# Substitutions in a minibinder against odorant binding protein 28

The target is odorant binding protein 28 from *Cylas formicarius*.

Target sequence: MFRILILCAAIATFSDCAYNKTEKLEVFFKDCQTKTGASQEDFEAIKQRRIPDTPEGLCMVECIFSKLKIFRDGKFNKNGMVLTFTPVLKGDMGKVKKLNEVATKCEKEVATKRNEKCQMVRTLIDCFSKYGNDLGLANQ

Starting binder sequence: VSMEEILRRFTRLQFAGNGNATEEDIDKFAELFKENFEDPEDRKEIADLMLFYFSQLHASRLSSSNKEESEKFLKEYNEVKGEFIELLA

Predicted starting complex, target first:
Amino acid sequence: MFRILILCAAIATFSDCAYNKTEKLEVFFKDCQTKTGASQEDFEAIKQRRIPDTPEGLCMVECIFSKLKIFRDGKFNKNGMVLTFTPVLKGDMGKVKKLNEVATKCEKEVATKRNEKCQMVRTLIDCFSKYGNDLGLANQ
Amino acid sequence: VSMEEILRRFTRLQFAGNGNATEEDIDKFAELFKENFEDPEDRKEIADLMLFYFSQLHASRLSSSNKEESEKFLKEYNEVKGEFIELLA
Repeated sequence: MFRILILCAAIATFSDCAYNKTEKLEVFFKDCQTKTGASQEDFEAIKQRRIPDTPEGLCMVECIFSKLKIFRDGKFNKNGMVLTFTPVLKGDMGKVKKLNEVATKCEKEVATKRNEKCQMVRTLIDCFSKYGNDLGLANQ
Repeated sequence: VSMEEILRRFTRLQFAGNGNATEEDIDKFAELFKENFEDPEDRKEIADLMLFYFSQLHASRLSSSNKEESEKFLKEYNEVKGEFIELLA
């Protein structure tokens, strides 16, 4: 009885841990890498929240942001940004409120610029670098 | 249990331990989920996205140094996630 109960608990815990790690994020990354032709170097940069320099890498980020509803209907959706990055701020409500303020400003600023394919990612990153660099959302 | 209650509990988990979130803050943040889920025709995509948010929250809390705080978080996390999965069934 103890051995069966311990085994069942271990299996349940292992499944939850495997599901709860970054596995869902890896699936988004792999699918988008295939669709855009981004290199393995681009893939690793994005995993570490670094900005890729290549057009294919920027398109991979755009693909990921579309899956996360950060981009919708070809536009930046601030609500998707706030929801996606709130866990990165580890429950700091002050930083979450700042994230929302910066995202609101950037939604307006990005909307006023002409964005070619995959360039909306760069415009958005530049805007967040200007107003929200202290949030630590992107690593160098 | 309703989707609104699940979203409210999920939001409380996000702010546990590190922030001074008021009930107004919780309500406003839970409303962001509702606004972002405005298209009910794609329930499967919405469910997958919420499960992604659960996994992202869990990953962000994996490095907690306080064992008691980590166990308390995991208990509530597993309860809320379990109720969300039941609501989808």

All structures and outcomes here are computed predictions, untested by experiment.

## Trial 1: S to T at position 63

The binder's S63, a loop residue grazing target K90, becomes threonine. This design is predicted to bind more tightly and becomes the current lead. T63 also just grazes K90, and binder Q14 loses a backbone hydrogen bond with target G91, so the contacts do not explain the gain.

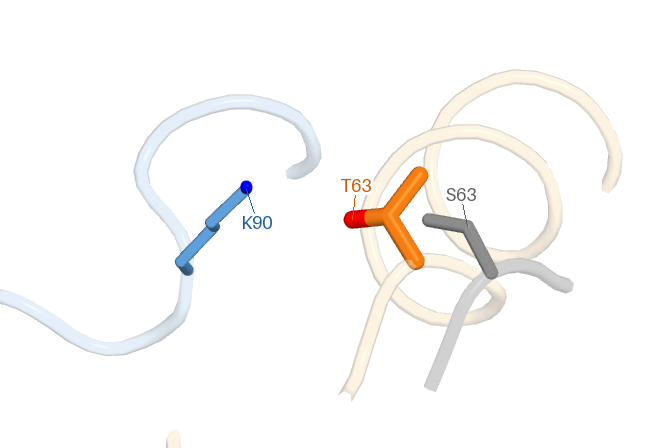
S to T at position 63 near target K90, with the old side chain gray, the new one orange and target residues blue. Here and below, any dashes link polar atoms that lie close in one sampled model; only those that persist from model to model count as bonds in the text.

## Trial 2: D to E at position 25, L to R at position 32

In the binder's second helix, D25 rests against target M93 and L32 against target L83. With glutamate and arginine in their places, predicted binding tightens, and both substitutions join T63 in the current lead.

E25 has no lasting contact, but R32 hydrogen bonds to target N79 and N100 and lies against V82. Arginine's long stem and polar tip plausibly suit this mixed surface, though neither substitution is tested alone.

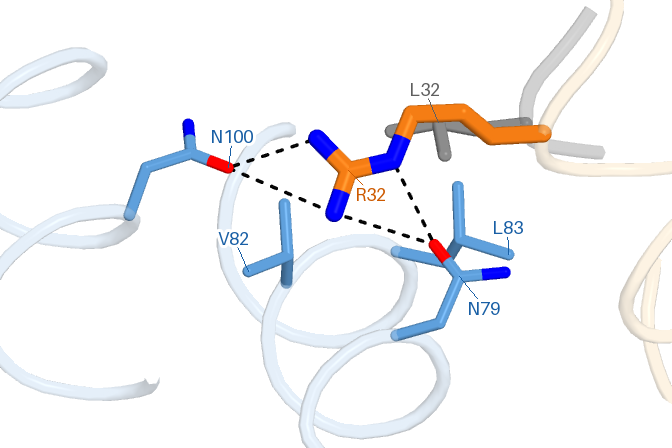
L to R at position 32, with target N79, V82, L83 and N100.

## Trial 3: R to M at position 32, H to E at position 58

Methionine replaces binder R32, the partner of target N79 and N100, and glutamate replaces H58, which touches target S15 and D16 from the third helix. The pair is predicted to bind far more weakly and is dropped. M32 touches target N79, V82 and L83 without hydrogen bonding, E58 loses steady contact, and the binder shifts. Both the missing bonds and repulsion from target D16 could contribute.

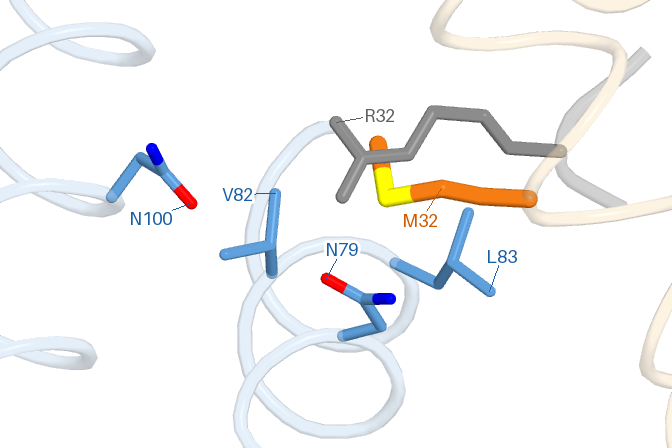
R to M at position 32, with target N79, V82, L83 and N100.

## Trial 4: R to K at position 43

Binder R43, in the third helix with no regular target contact, becomes lysine. Predicted binding is about the same, and the current lead keeps arginine. K43 also stays clear of the target and preserves the charge, which probably explains the indifference.

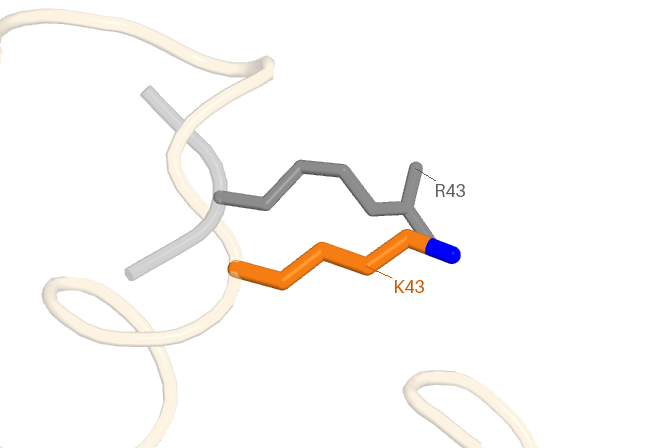
R to K at position 43, with no target residue close enough to draw.

## Trial 5: F to Y at position 29

Tyrosine replaces F29, which lies against target V82, L83 and T86 from the binder's second helix. The variant is expected to bind about as tightly, so F29 stays. Y29 keeps L83 and T86, hydrogen bonding to the latter, but loses V82, perhaps an even trade.

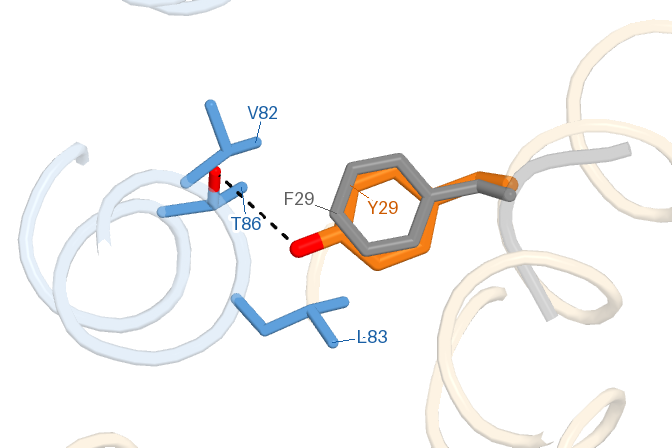
F to Y at position 29, with target V82, L83 and T86.

## Trial 6: E to D at position 38, F to K at position 52

The binder's loop residue E38 forms salt bridges with target K69 and R72, while F52 in its third helix nestles against target L25, L68 and T84. Changing them to aspartate and lysine makes predicted binding much weaker. The binder can no longer be placed reliably. A charge in a greasy patch is a likely cost, though the shorter acid may also matter.

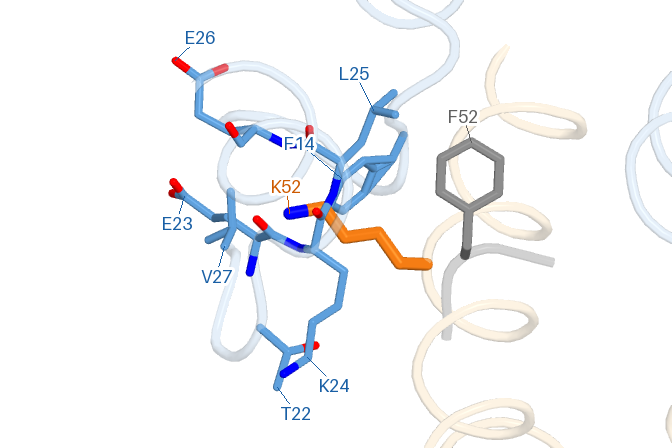
F to K at position 52, overlaid on the current lead's pose, near target F14, K24 and L25.

## Trial 7: R to E at position 61, T to I at position 63

Glutamate replaces R61, which leans on target K90 from the binder's third helix, and isoleucine replaces T63, which brushes the same lysine. The result is predicted to bind far more weakly. Its placement is uncertain, so although an acid near lysine sounds attractive, no contacts show what either substitution does.

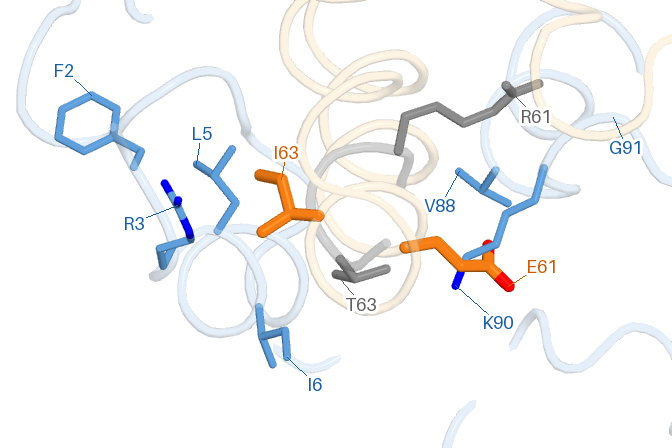
R to E at position 61 and T to I at position 63, overlaid on the current lead's pose, near target V88, K90 and G91.

## Trial 8: F to I at position 10, E to D at position 38

Binder F10, touching target P87 from the first helix, becomes isoleucine, and E38, paired with target K69 and R72, becomes aspartate. Predicted binding falls sharply. D38 keeps the salt bridges, whereas I10 loses steady contact. That suggests the ring against proline matters, without clearing aspartate of a share.

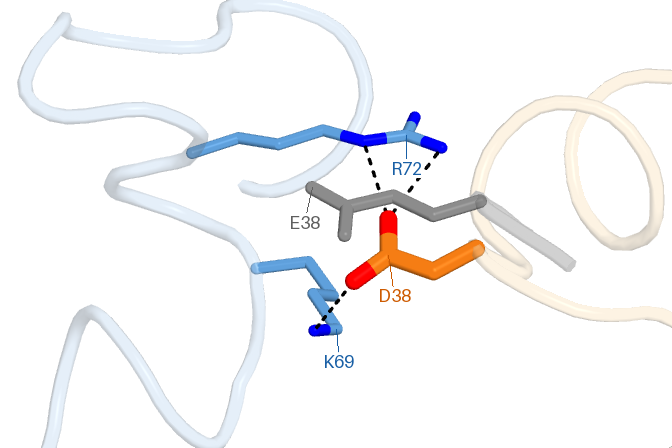
E to D at position 38, with target K69 and R72.

## Trial 9: Q to L at position 14

Leucine replaces Q14, which meets target T86 and P87 from the binder's first helix. This variant is predicted to bind much more weakly. L14 retains only P87, the binder shifts, and its R32 loses hydrogen bonding to target N79. Glutamine's reach and polar end may help hold the wider interface in register.

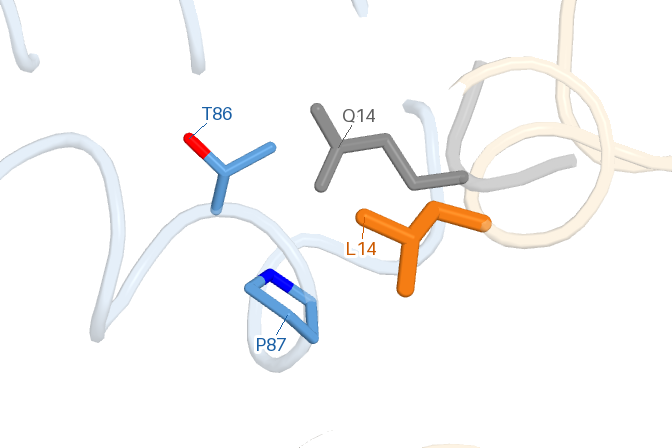
Q to L at position 14, with target T86 and P87.

## Trial 10: F to I at position 52

Binder F52, seated against target L25, L68 and T84, becomes isoleucine. Far weaker binding is predicted, with no dependable bound arrangement. Hydrophobicity alone seems insufficient here, and the patch may need the ring's size and flat shape.

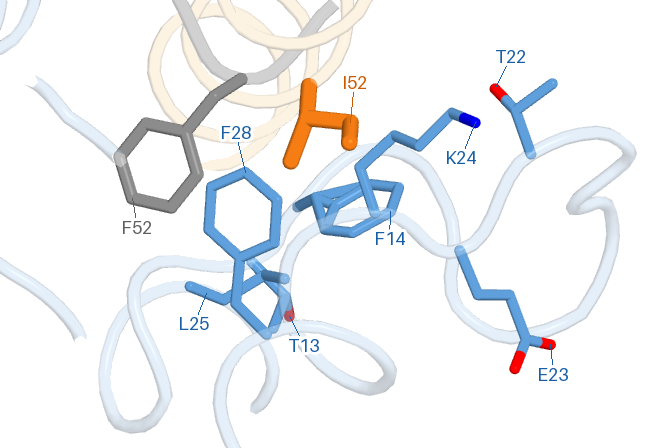
F to I at position 52, overlaid on the current lead's pose, near target K24, L25 and F28.

## Trial 11: N to Y at position 36, S to A at position 55

Binder N36, in the second helix, hydrogen bonds to target N77 and touches L83, while S55 in the third skims target A12. With tyrosine and alanine there, the design is predicted to bind more weakly. Y36 meets target K69 and L83 but lacks the N77 bond, and A55 brushes target Y19 and K21. The lost bond is a plausible cause, though alanine may contribute.

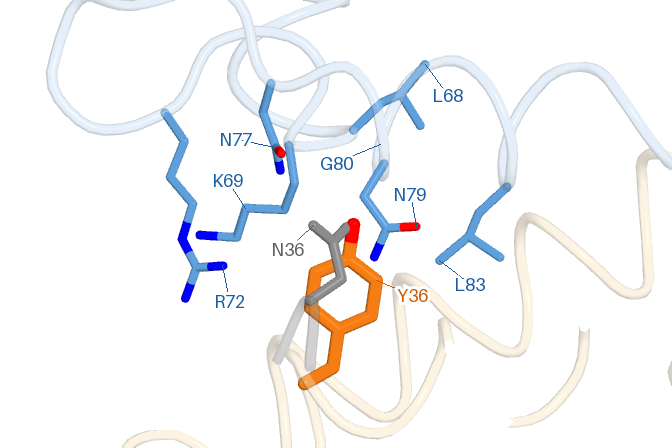
N to Y at position 36, near target K69, N77 and L83.

## Trial 12: L to Q at position 49

Glutamine replaces L49, which presses against target L68 and K69 from the binder's third helix. Modelled binding weakens greatly, and the binder's position becomes uncertain. A polar amide probably fits poorly against leucine and the carbon stem of lysine.

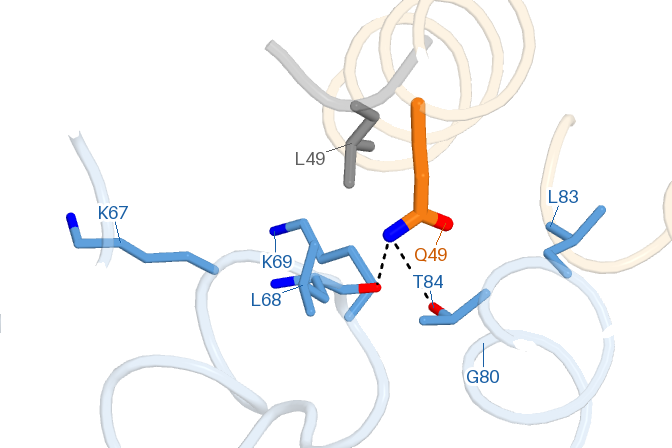
L to Q at position 49, near target L68, K69 and L83.

## Trial 13: S to T at position 55

Binder S55, only lightly touching target A12, becomes threonine. The design is predicted to bind far more weakly, and no reliable complex emerges. The branched side chain might crowd the target or suit the helix less well, but serine's faint contact does not explain so large a loss.

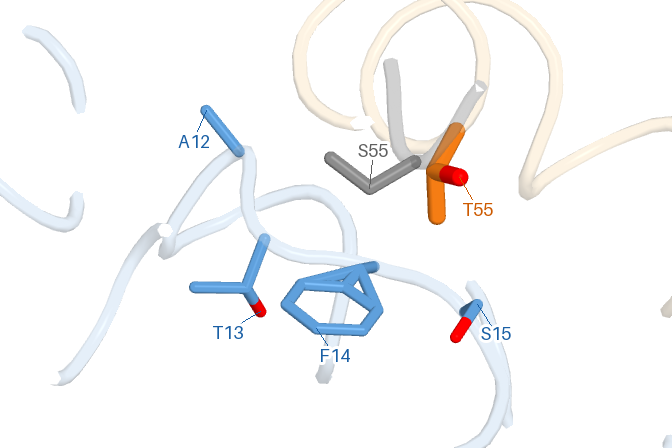
S to T at position 55, overlaid on the current lead's pose, with target A12, T13, F14 and S15.

## Trial 14: F to I at position 15, E to L at position 35

Isoleucine replaces binder F15, which sits against target T86, M93 and V96 from the first helix. Leucine replaces E35, which skims target R72 and N79 from the second. Together they give much weaker predicted binding and no trustworthy placement. Losing the well-seated ring seems the likelier cause, but the effects are not separated.

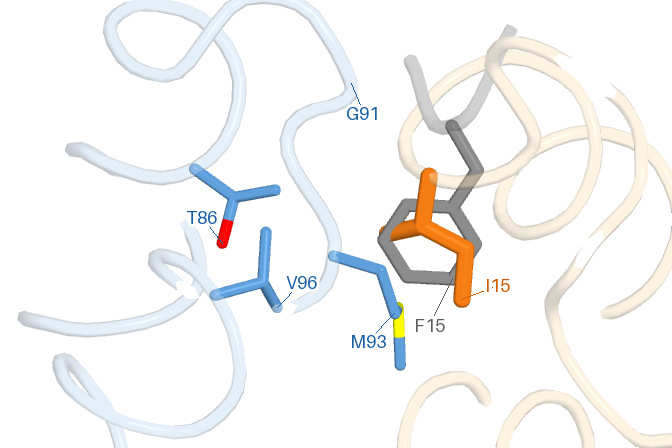
F to I at position 15, with target T86, G91, M93 and V96.

## Trial 15: F to V at position 52

Valine takes the place of binder F52, the ring against target L25, L68 and T84. The variant is predicted to bind far more weakly, and its bound position is unresolved. As with isoleucine, a small branched side chain probably cannot span this patch.

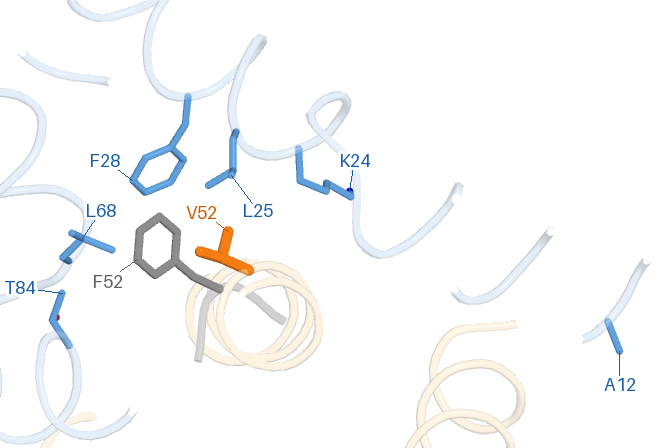
F to V at position 52, near target L25, F28, L68 and T84.

## Trial 16: R to E at position 32, F to M at position 33

Binder R32, bonded to target N79 and N100, becomes glutamate, and its neighbor F33, resting on target L83, becomes methionine. Predicted binding drops steeply. M33 still touches L83, but E32 only grazes target K78 and N79, and the binder shifts. Losing arginine's hydrogen bonds would fit both this result and trial 3, though each includes another substitution.

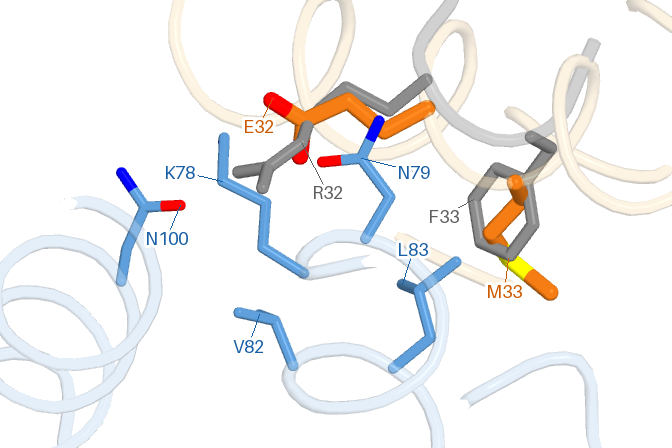
R to E at position 32 and F to M at position 33, near target K78, N79, L83 and N100.

## Trial 17: N to P at position 36

Proline replaces binder N36, the hydrogen bond partner of target N77. This design is predicted to bind more weakly. P36 touches target K69 and L83 without bonding to N77, and binder E38 loses its salt bridge to K69. Tyrosine also gives up the N77 bond, suggesting that it matters, and proline may additionally strain the helix.

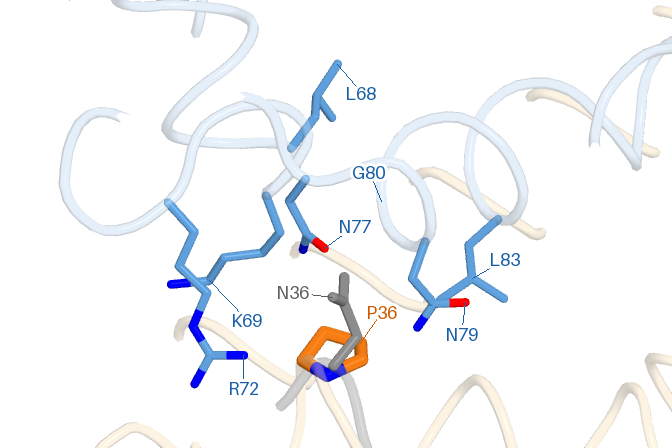
N to P at position 36, near target K69, R72, N77 and L83.

## Trial 18: F to W at position 10, N to F at position 18

Binder F10, against target P87, becomes tryptophan, and loop residue N18, brushing target G91 and M93, becomes phenylalanine. Much weaker binding is predicted. Either larger side chain might crowd the interface, but without a reliable placement the cause stays open.

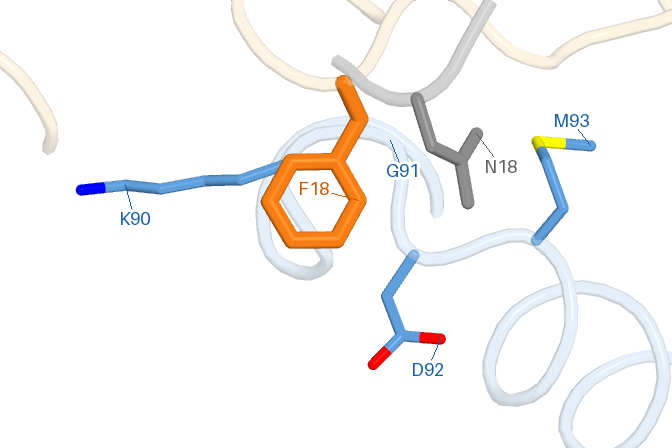
N to F at position 18, with target K90, G91, D92 and M93.

## The final design and what this target favors

The best design comes from trial 2, carrying D to E at position 25, L to R at position 32 and S to T at position 63. It is predicted to bind far more tightly than the start.

Final binder sequence: VSMEEILRRFTRLQFAGNGNATEEEIDKFAERFKENFEDPEDRKEIADLMLFYFSQLHASRLTSSNKEESEKFLKEYNEVKGEFIELLA

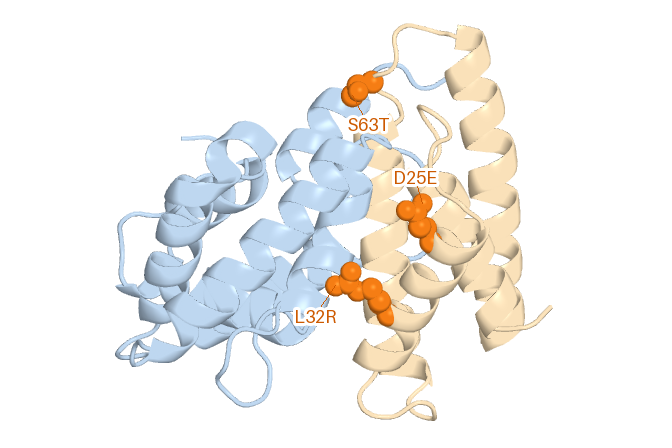
The final complex, with the target pale blue, the binder pale orange and side chains that differ from the start as orange spheres.

The predictions favor a broad hydrophobic face on the binder. The clearest cases are F52, against target L25, L68 and T84, and L49, against target L68 and K69. Binder F29, F33 and Y53 gather around target L83, with tyrosine tolerated at 29. Phenylalanine also appears preferred at 10, against target P87, and at 15, against target T86, M93 and V96, though that evidence comes from paired substitutions.

Around this face, the predictions favor polar binder residues: glutamine at 14, asparagine at 36 for target N77, and probably arginine at 32 for target N79 and N100. Binder E38 and E45 complement the positive patch at target K69 and R72. The substitutions to avoid, on these predictions, are smaller branched residues at 52, glutamine at 49, leucine at 14, proline at 36 and threonine at 55.